Reading a nanobody interface, one swap at a time

The target is an orphan protein from the bacterium Marinomonas mediterranea, and the binder is a nanobody, a single antibody domain that reaches its target mainly through three loops, CDR1, CDR2 and CDR3. Structures and outcomes alike are computed: every result below is a forecast of how binding changes, and nobody has measured it. Residues are numbered straight along each chain as shown, not by an antibody scheme.

Target sequence: MQHHNSYKVLLLLSMYFFGECALADESAVQSKLFMSDAIVRFEQAKQGLSNRAEYCFEQEEQNTVSLNDEWFLAQAENTQQTILFALSIKAMDRCMSDARSAFTLAVFNVAVESGDTEKLEAWYELRRIESFAVPTNLAKKETVELLSSLDQKALLRLSKHPELSKPFRIQNFP

Starting binder sequence: DVQLQESGGGLVQAGGSLRLSCAASGSFLQFHQMGWWRQAPGKEREFVARIMYFFIEMLADSVKGRFTISIDSAENTLALQMNRLKPEDTAVYYCFAKRILEYWGQGTQVTVSS

In its modelled pose, the starting binder lies across a mostly helical surface that mixes greasy patches with acidic residues. From CDR1, Leu29 rests on the target's Leu126 and Ile129. From CDR2, Tyr53, Phe55 and Ile56 cover a patch around the target's Leu49, while Arg50 forms a salt bridge with its Glu61. From CDR3, Lys98 and Arg99 pair with the target's Glu60 and Glu130, and Ile100 and Leu101 meet its Phe85. Each step below tries one or more swaps on the parent sequence, the best design so far. A swap is carried forward only if the step is predicted to improve binding; otherwise the next step returns to the same parent sequence.

1. What does Ile100Phe, in the binder's CDR3, do to the predicted strength of the complex? It weakens it greatly. In the parent sequence, Ile100 nestles against the target's Phe85, Ile89 and Ile170. With phenylalanine there, the model no longer settles on a trustworthy placement. Both side chains are greasy, so size is the likelier problem: the bulkier ring may not fit where isoleucine does.

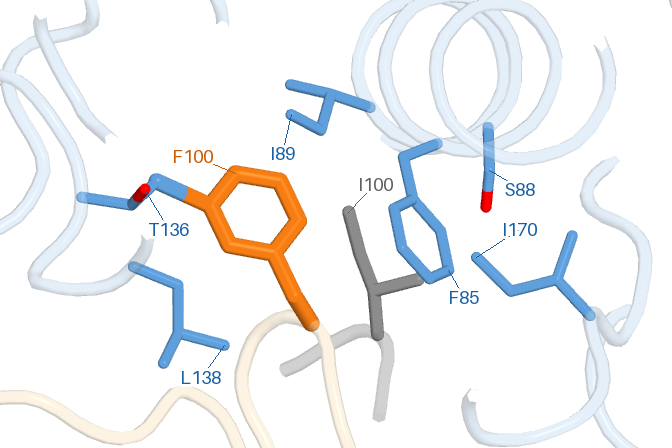
Close-up of Ile100Phe, with the old side chain in gray, the new one in orange and the target's residues, including Phe85, Ile89 and Ile170, in blue. In every panel, a dashed line is a polar contact in that particular model; the text counts only contacts that most of the models share.

2. Following Arg99Asn, also in CDR3, how does the binder compare with the parent sequence in its predicted binding? It binds far worse. Arg99 forms a salt bridge with the target's Glu130, hydrogen-bonds to the backbone of its Ala133 and lies against its Pro135. None of this can be confirmed for Asn99, whose position is uncertain. Asparagine is shorter and carries no charge, so it probably cannot replace the salt bridge.

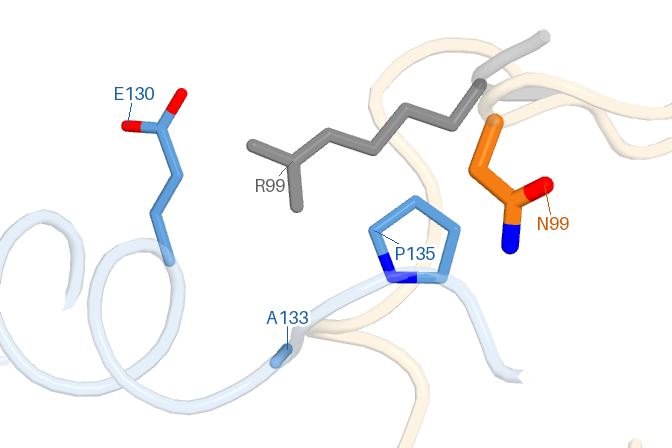
Close-up of Arg99Asn, the variant laid onto the earlier design's pose, with the target's Glu130, Ala133 and Pro135.

3. With Arg50Gly, in CDR2, is predicted binding to the target tightened or loosened? Loosened, and by a large margin. Arg50 makes a salt bridge with the target's Glu61. Glycine has no side chain to offer in return, and the variant's modelled pose is unreliable. The lost charge pairing is a plausible reason for the drop.

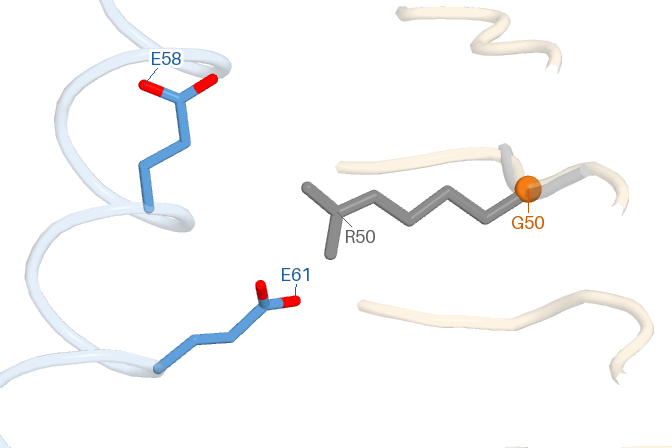
Close-up of Arg50Gly, the variant laid onto the earlier design's pose, with the target's Glu58 and Glu61.

4. Would Leu101Val, in CDR3, strengthen the binder's predicted grip? No, it weakens the grip severely. Leu101 sits against the target's Phe85, and the model cannot place Val101 with any certainty. Valine is just as greasy but smaller, so it may fill the space less well. Even so, one modest contact hardly accounts for so large a fall.

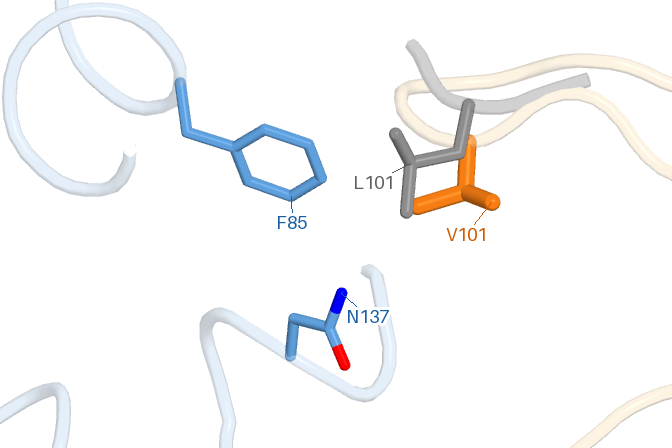
Close-up of Leu101Val, the variant laid onto the earlier design's pose, with the target's Phe85 and Asn137.

5. How is the Leu29His variant, changed in CDR1, predicted to bind compared with the parent sequence? More weakly, a plain loss. Leu29 touches the target's Leu126 and Ile129, both greasy. The contacts of His29 cannot be read, because its pose is not dependable. Histidine is more polar than leucine, which may be part of the trouble beside such neighbors.

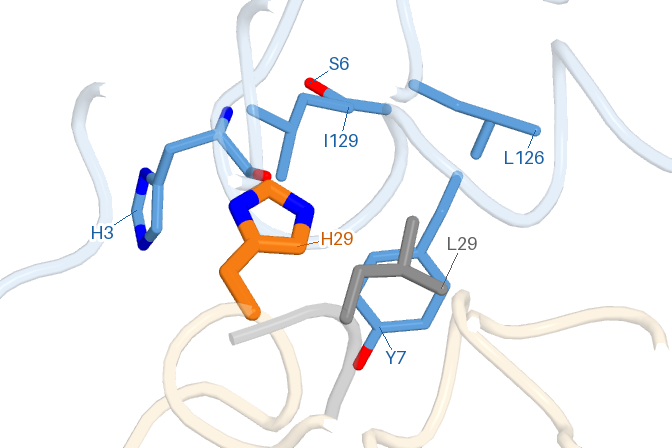
Close-up of Leu29His, with the target's Ser6, Leu126 and Ile129 among the residues drawn.

6. What does Tyr53His, in CDR2, do to the predicted strength of the complex? It weakens it greatly. Tyr53 is a hub in the parent sequence, lying against the target's Leu49, Met96, Arg100, Trp123 and Glu130. For His53 the model gives no placement worth trusting. Histidine keeps an aromatic ring, but a smaller and more polar one, and it probably covers this broad patch less well.

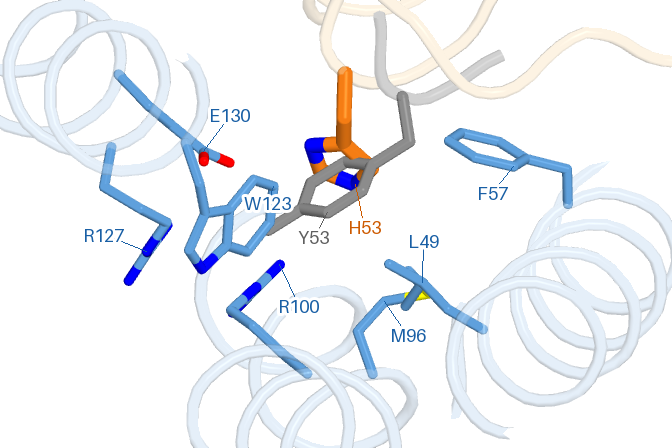
Close-up of Tyr53His, with the target's Leu49, Met96, Trp123 and Glu130 among the residues drawn.

7. Following His32Asn in CDR1, Phe55Ser in CDR2 and Lys98Glu in CDR3, made together, how does the binder compare with the parent sequence? It is predicted to bind far worse. His32 touches the target's Phe57 and hydrogen-bonds to its Glu130; Phe55 covers its Lys46, Leu49 and Phe103; Lys98 forms a salt bridge with its Glu60. All three replacements are left without a dependable position. Lys98Glu would set negative against negative, a likely handicap, but the step cannot divide the blame among the swaps.

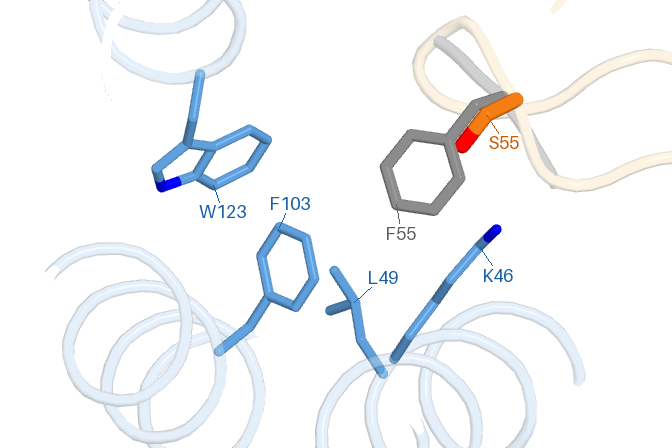
Close-up of Phe55Ser, the variant laid onto the earlier design's pose, with the target's Lys46, Leu49, Phe103 and Trp123.

8. With Tyr53Asn, is predicted binding tightened or loosened? Loosened, again by a large margin. The parent sequence still has Tyr53 spread over the target's Leu49, Met96, Arg100, Trp123 and Glu130. Asn53 has no settled place in the model. Asparagine is small, polar and ringless, so it presumably gives up most of that coverage.

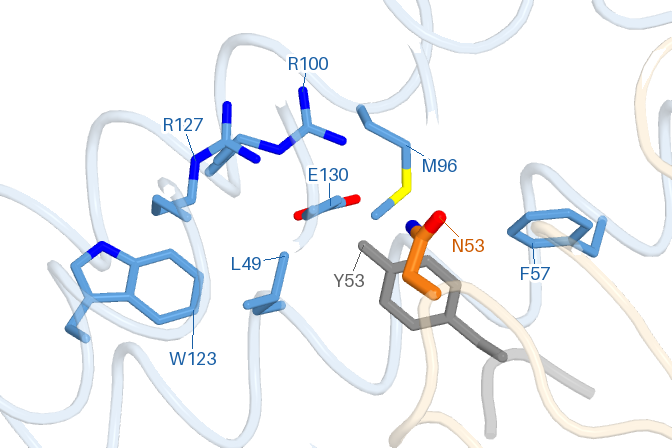
Close-up of Tyr53Asn, with the target's Leu49, Met96, Trp123 and Glu130 among the residues drawn.

9. Would Leu29Ile strengthen the binder's predicted grip? No, it weakens the grip severely. Leucine and isoleucine are equally greasy and have the same number of atoms, differing only in where they branch. Leu29 meets the target's Leu126 and Ile129, while the pose of Ile29 is too uncertain to interpret. Polarity cannot be the reason here; shape may matter, but the contacts do not settle it.

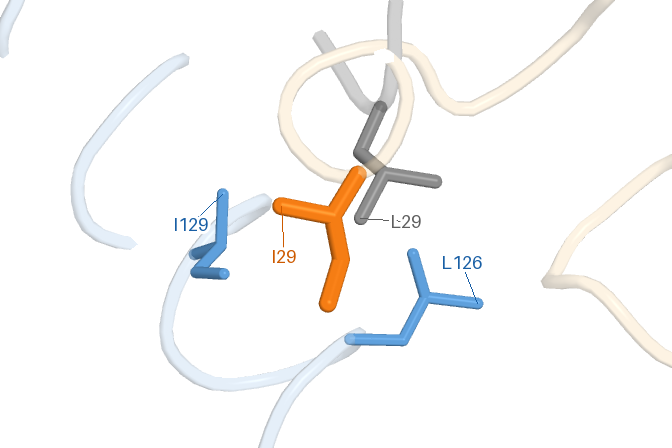
Close-up of Leu29Ile, with the target's Leu126 and Ile129.

10. How is the Met58Arg variant, changed in CDR2, predicted to bind compared with the parent sequence? More tightly, a plain gain. Met58 only rests against the target's Glu54. Arg58 keeps that contact, adds a salt bridge with the same Glu54 and forms a hydrogen bond to Ser50. A positive charge beside an acidic residue is the likely source of the gain. Arg58 is carried forward into a new parent sequence.

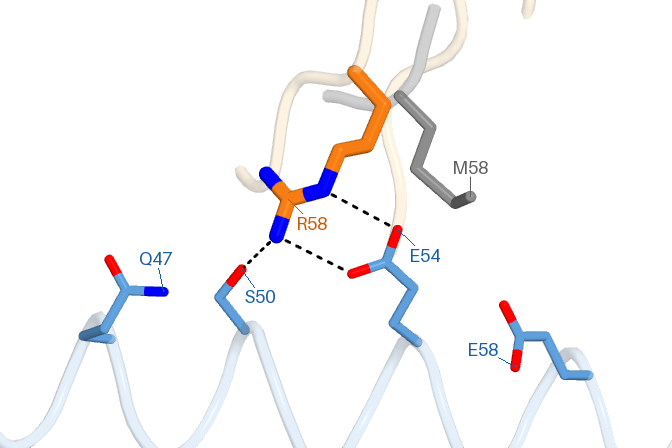
Close-up of Met58Arg, with the target's Gln47, Ser50, Glu54 and Glu58.

11. What does Leu29Arg do to the predicted strength of the complex? It weakens it greatly. Here the model does show the new residue: Arg29 still touches the target's Ile129, as Leu29 does. The binder shifts, however, and His32 loses its hydrogen bond to the target's Glu130, while Met52 gains a contact with Ala53. A long charged side chain is probably a poor partner for isoleucine, though the listed changes look small beside the drop.

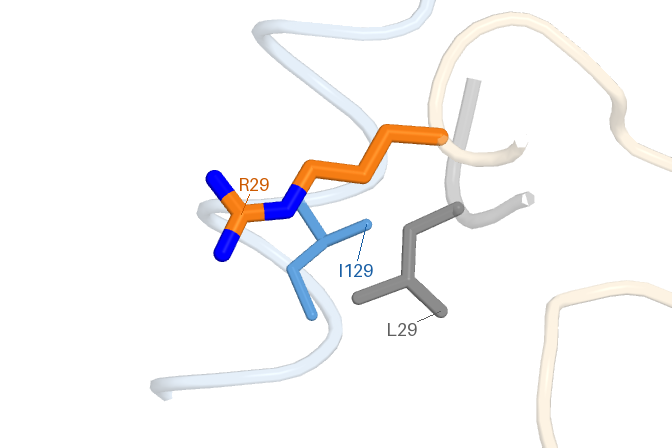
Close-up of Leu29Arg, the old binder laid onto the new pose, with the target's Ile129.

12. Following His32Arg in CDR1 with Phe54Ser and Ile56Leu in CDR2, how does the binder compare with the parent sequence? It is predicted to bind better. Arg32 keeps the contact with the target's Phe57 but not histidine's hydrogen bond to Glu130. Ser54 gives up Leu126 and Glu130 for a faint touch on Leu13 and Phe18, and Leu56 stays on Leu49 and Ser50. Nearby, Phe55 gains Leu126, and Met52 and Tyr53 gain Ala53, but Tyr53 loses Leu49, Trp123 and a hydrogen bond to Glu130. With gains and losses mixed, the contacts do not show which swap helps. All three are carried forward.

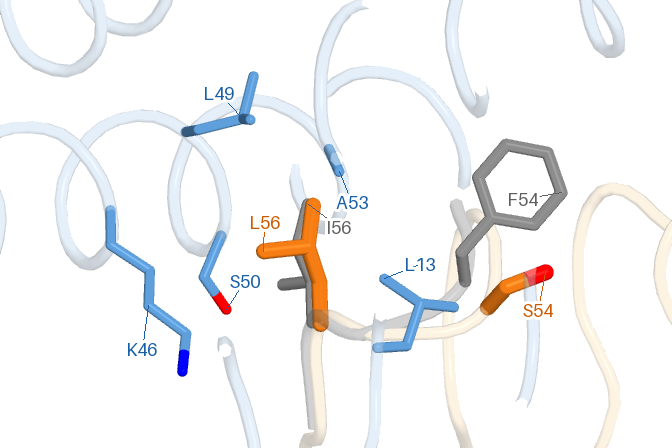
Close-up of Ile56Leu and Phe54Ser, the old binder laid onto the new pose, with the target's Leu13, Leu49, Ser50 and Ala53 among the residues drawn.

13. With Leu56Gln, is predicted binding tightened or loosened? Loosened, and heavily. Leu56 lies against the target's Leu49 and Ser50, whereas Gln56 has no position the model can vouch for. Glutamine is longer and polar, and probably sits less comfortably than leucine beside the target's Leu49.

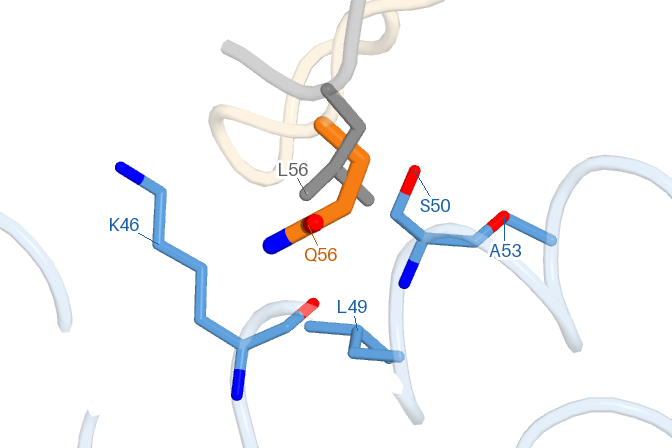
Close-up of Leu56Gln, with the target's Lys46, Leu49, Ser50 and Ala53.

14. Would Glu102Asp, in CDR3, strengthen the binder's predicted grip? Yes, it strengthens binding, again a plain gain. Glu102 sits close to the target's Glu61, negative near negative. Asp102 has the same charge on a shorter side chain and makes no steady contact with the target, so eased repulsion is a reasonable guess. Elsewhere, Arg32 gains the target's Ile89 and Lys98 gains its Phe57. Asp102 is carried forward.

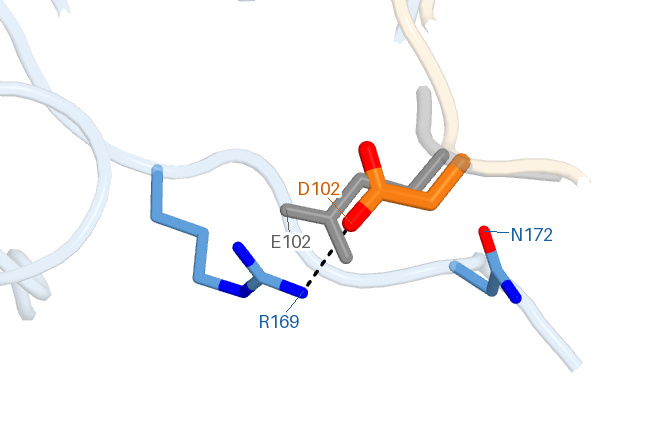
Close-up of Glu102Asp, with the target's Arg169 and Asn172.

15. How is the Leu56Thr variant predicted to bind compared with the parent sequence? Far more weakly. Leu56 again supplies the contact with the target's Leu49 and Ser50, and Thr56 cannot be placed reliably. Threonine is smaller and more polar than leucine, so it likely offers less greasy surface here.

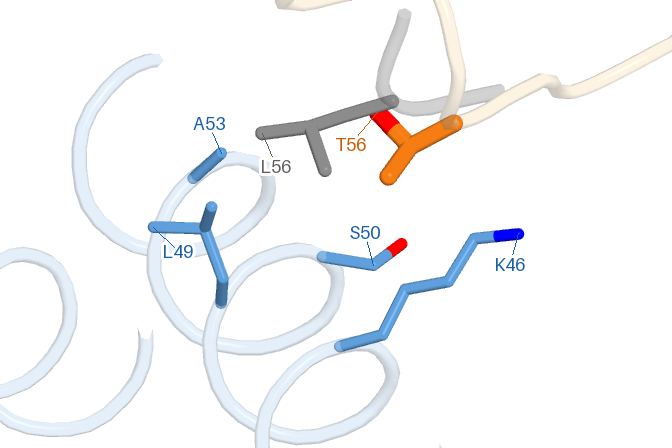
Close-up of Leu56Thr, with the target's Lys46, Leu49, Ser50 and Ala53.

16. What does Ile51Phe, in CDR2, do to the predicted strength of the complex? Nothing notable. Ile51 touches the target's Phe18, and Phe51 makes no steady contact at all. Since losing that touch costs nothing visible, it probably contributes little. The parent sequence keeps Ile51.

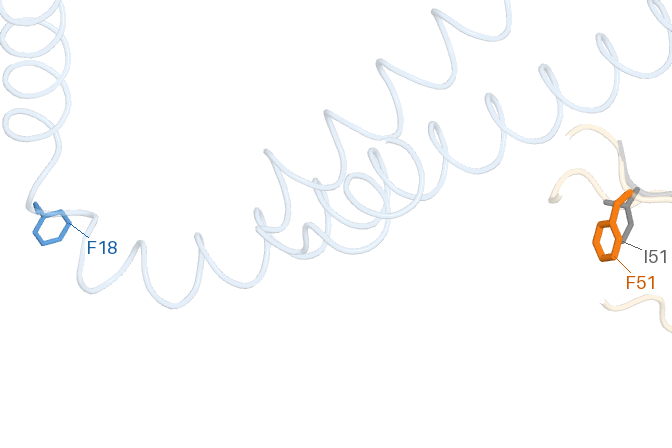
Close-up of Ile51Phe, with the target's Phe18.

17. Following Tyr53Ala and Phe55Asn in CDR2 with Asp102Asn in CDR3, how does the binder compare with the parent sequence? It is predicted to bind far worse. Tyr53 now covers the target's Ala53, Phe57 and Met96, and Phe55 reaches its Phe17, Phe18, Lys46, Phe103, Trp123 and Leu126. Asp102 has no steady contact to lose. None of the replacements has a reliable pose. Losing two large aromatic side chains is the likeliest cause, though the step cannot separate the three swaps.

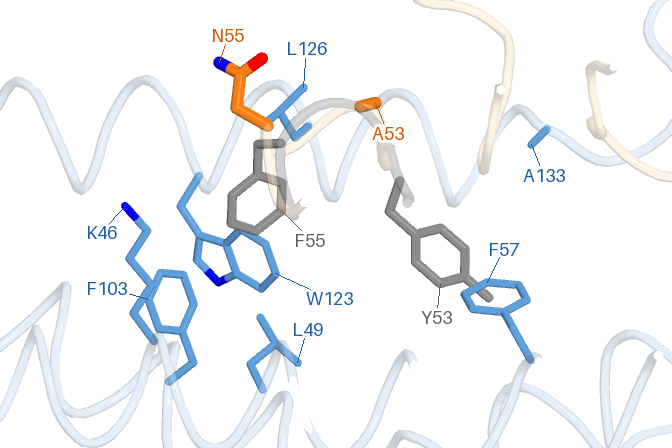
Close-up of Phe55Asn and Tyr53Ala, with the target's Leu49, Phe57, Phe103 and Trp123 among the residues drawn.

The best design is therefore the parent sequence left after step 14, carrying Arg32, Ser54, Leu56, Arg58 and Asp102. It is predicted to bind far better than the starting binder, and its modelled interface is a confident one.

Final binder sequence: DVQLQESGGGLVQAGGSLRLSCAASGSFLQFRQMGWWRQAPGKEREFVARIMYSFLERLADSVKGRFTISIDSAENTLALQMNRLKPEDTAVYYCFAKRILDYWGQGTQVTVSS

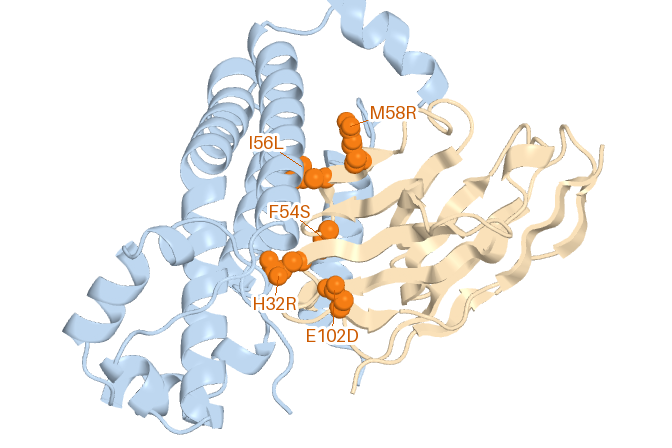
The whole final complex, target in pale blue and binder in pale orange, with the side chains that differ from the start as orange spheres.

What does this target want from a binder? The predictions favor large greasy or aromatic side chains over its greasy patches, and positive charge facing its glutamates. Tyr53 is the clearest aromatic anchor, since histidine and asparagine each fail there alone. Phe55 looks similar, but it is replaced only in company. Position 56 favors leucine over glutamine or threonine, while leucine's edge over isoleucine is unproven because it arrives with two other swaps. Leu29, Ile100 and Leu101 are best left alone: even closely related greasy residues are predicted to cost a great deal there.

Among the charged positions, Arg50 and Arg99 each matter when tested singly, and Arg58 brings a gain by itself beside the target's Glu54. Lys98 and Arg32 both pair with the target's Glu60 in the final model, but neither is tested alone. At position 102, the shorter aspartate is favored over glutamate. Position 51 tolerates either isoleucine or phenylalanine. The things to avoid are small or polar replacements at the aromatic and greasy anchors, loss of the arginines at 50 and 99, and negative side chains that reach toward the target's acidic residues.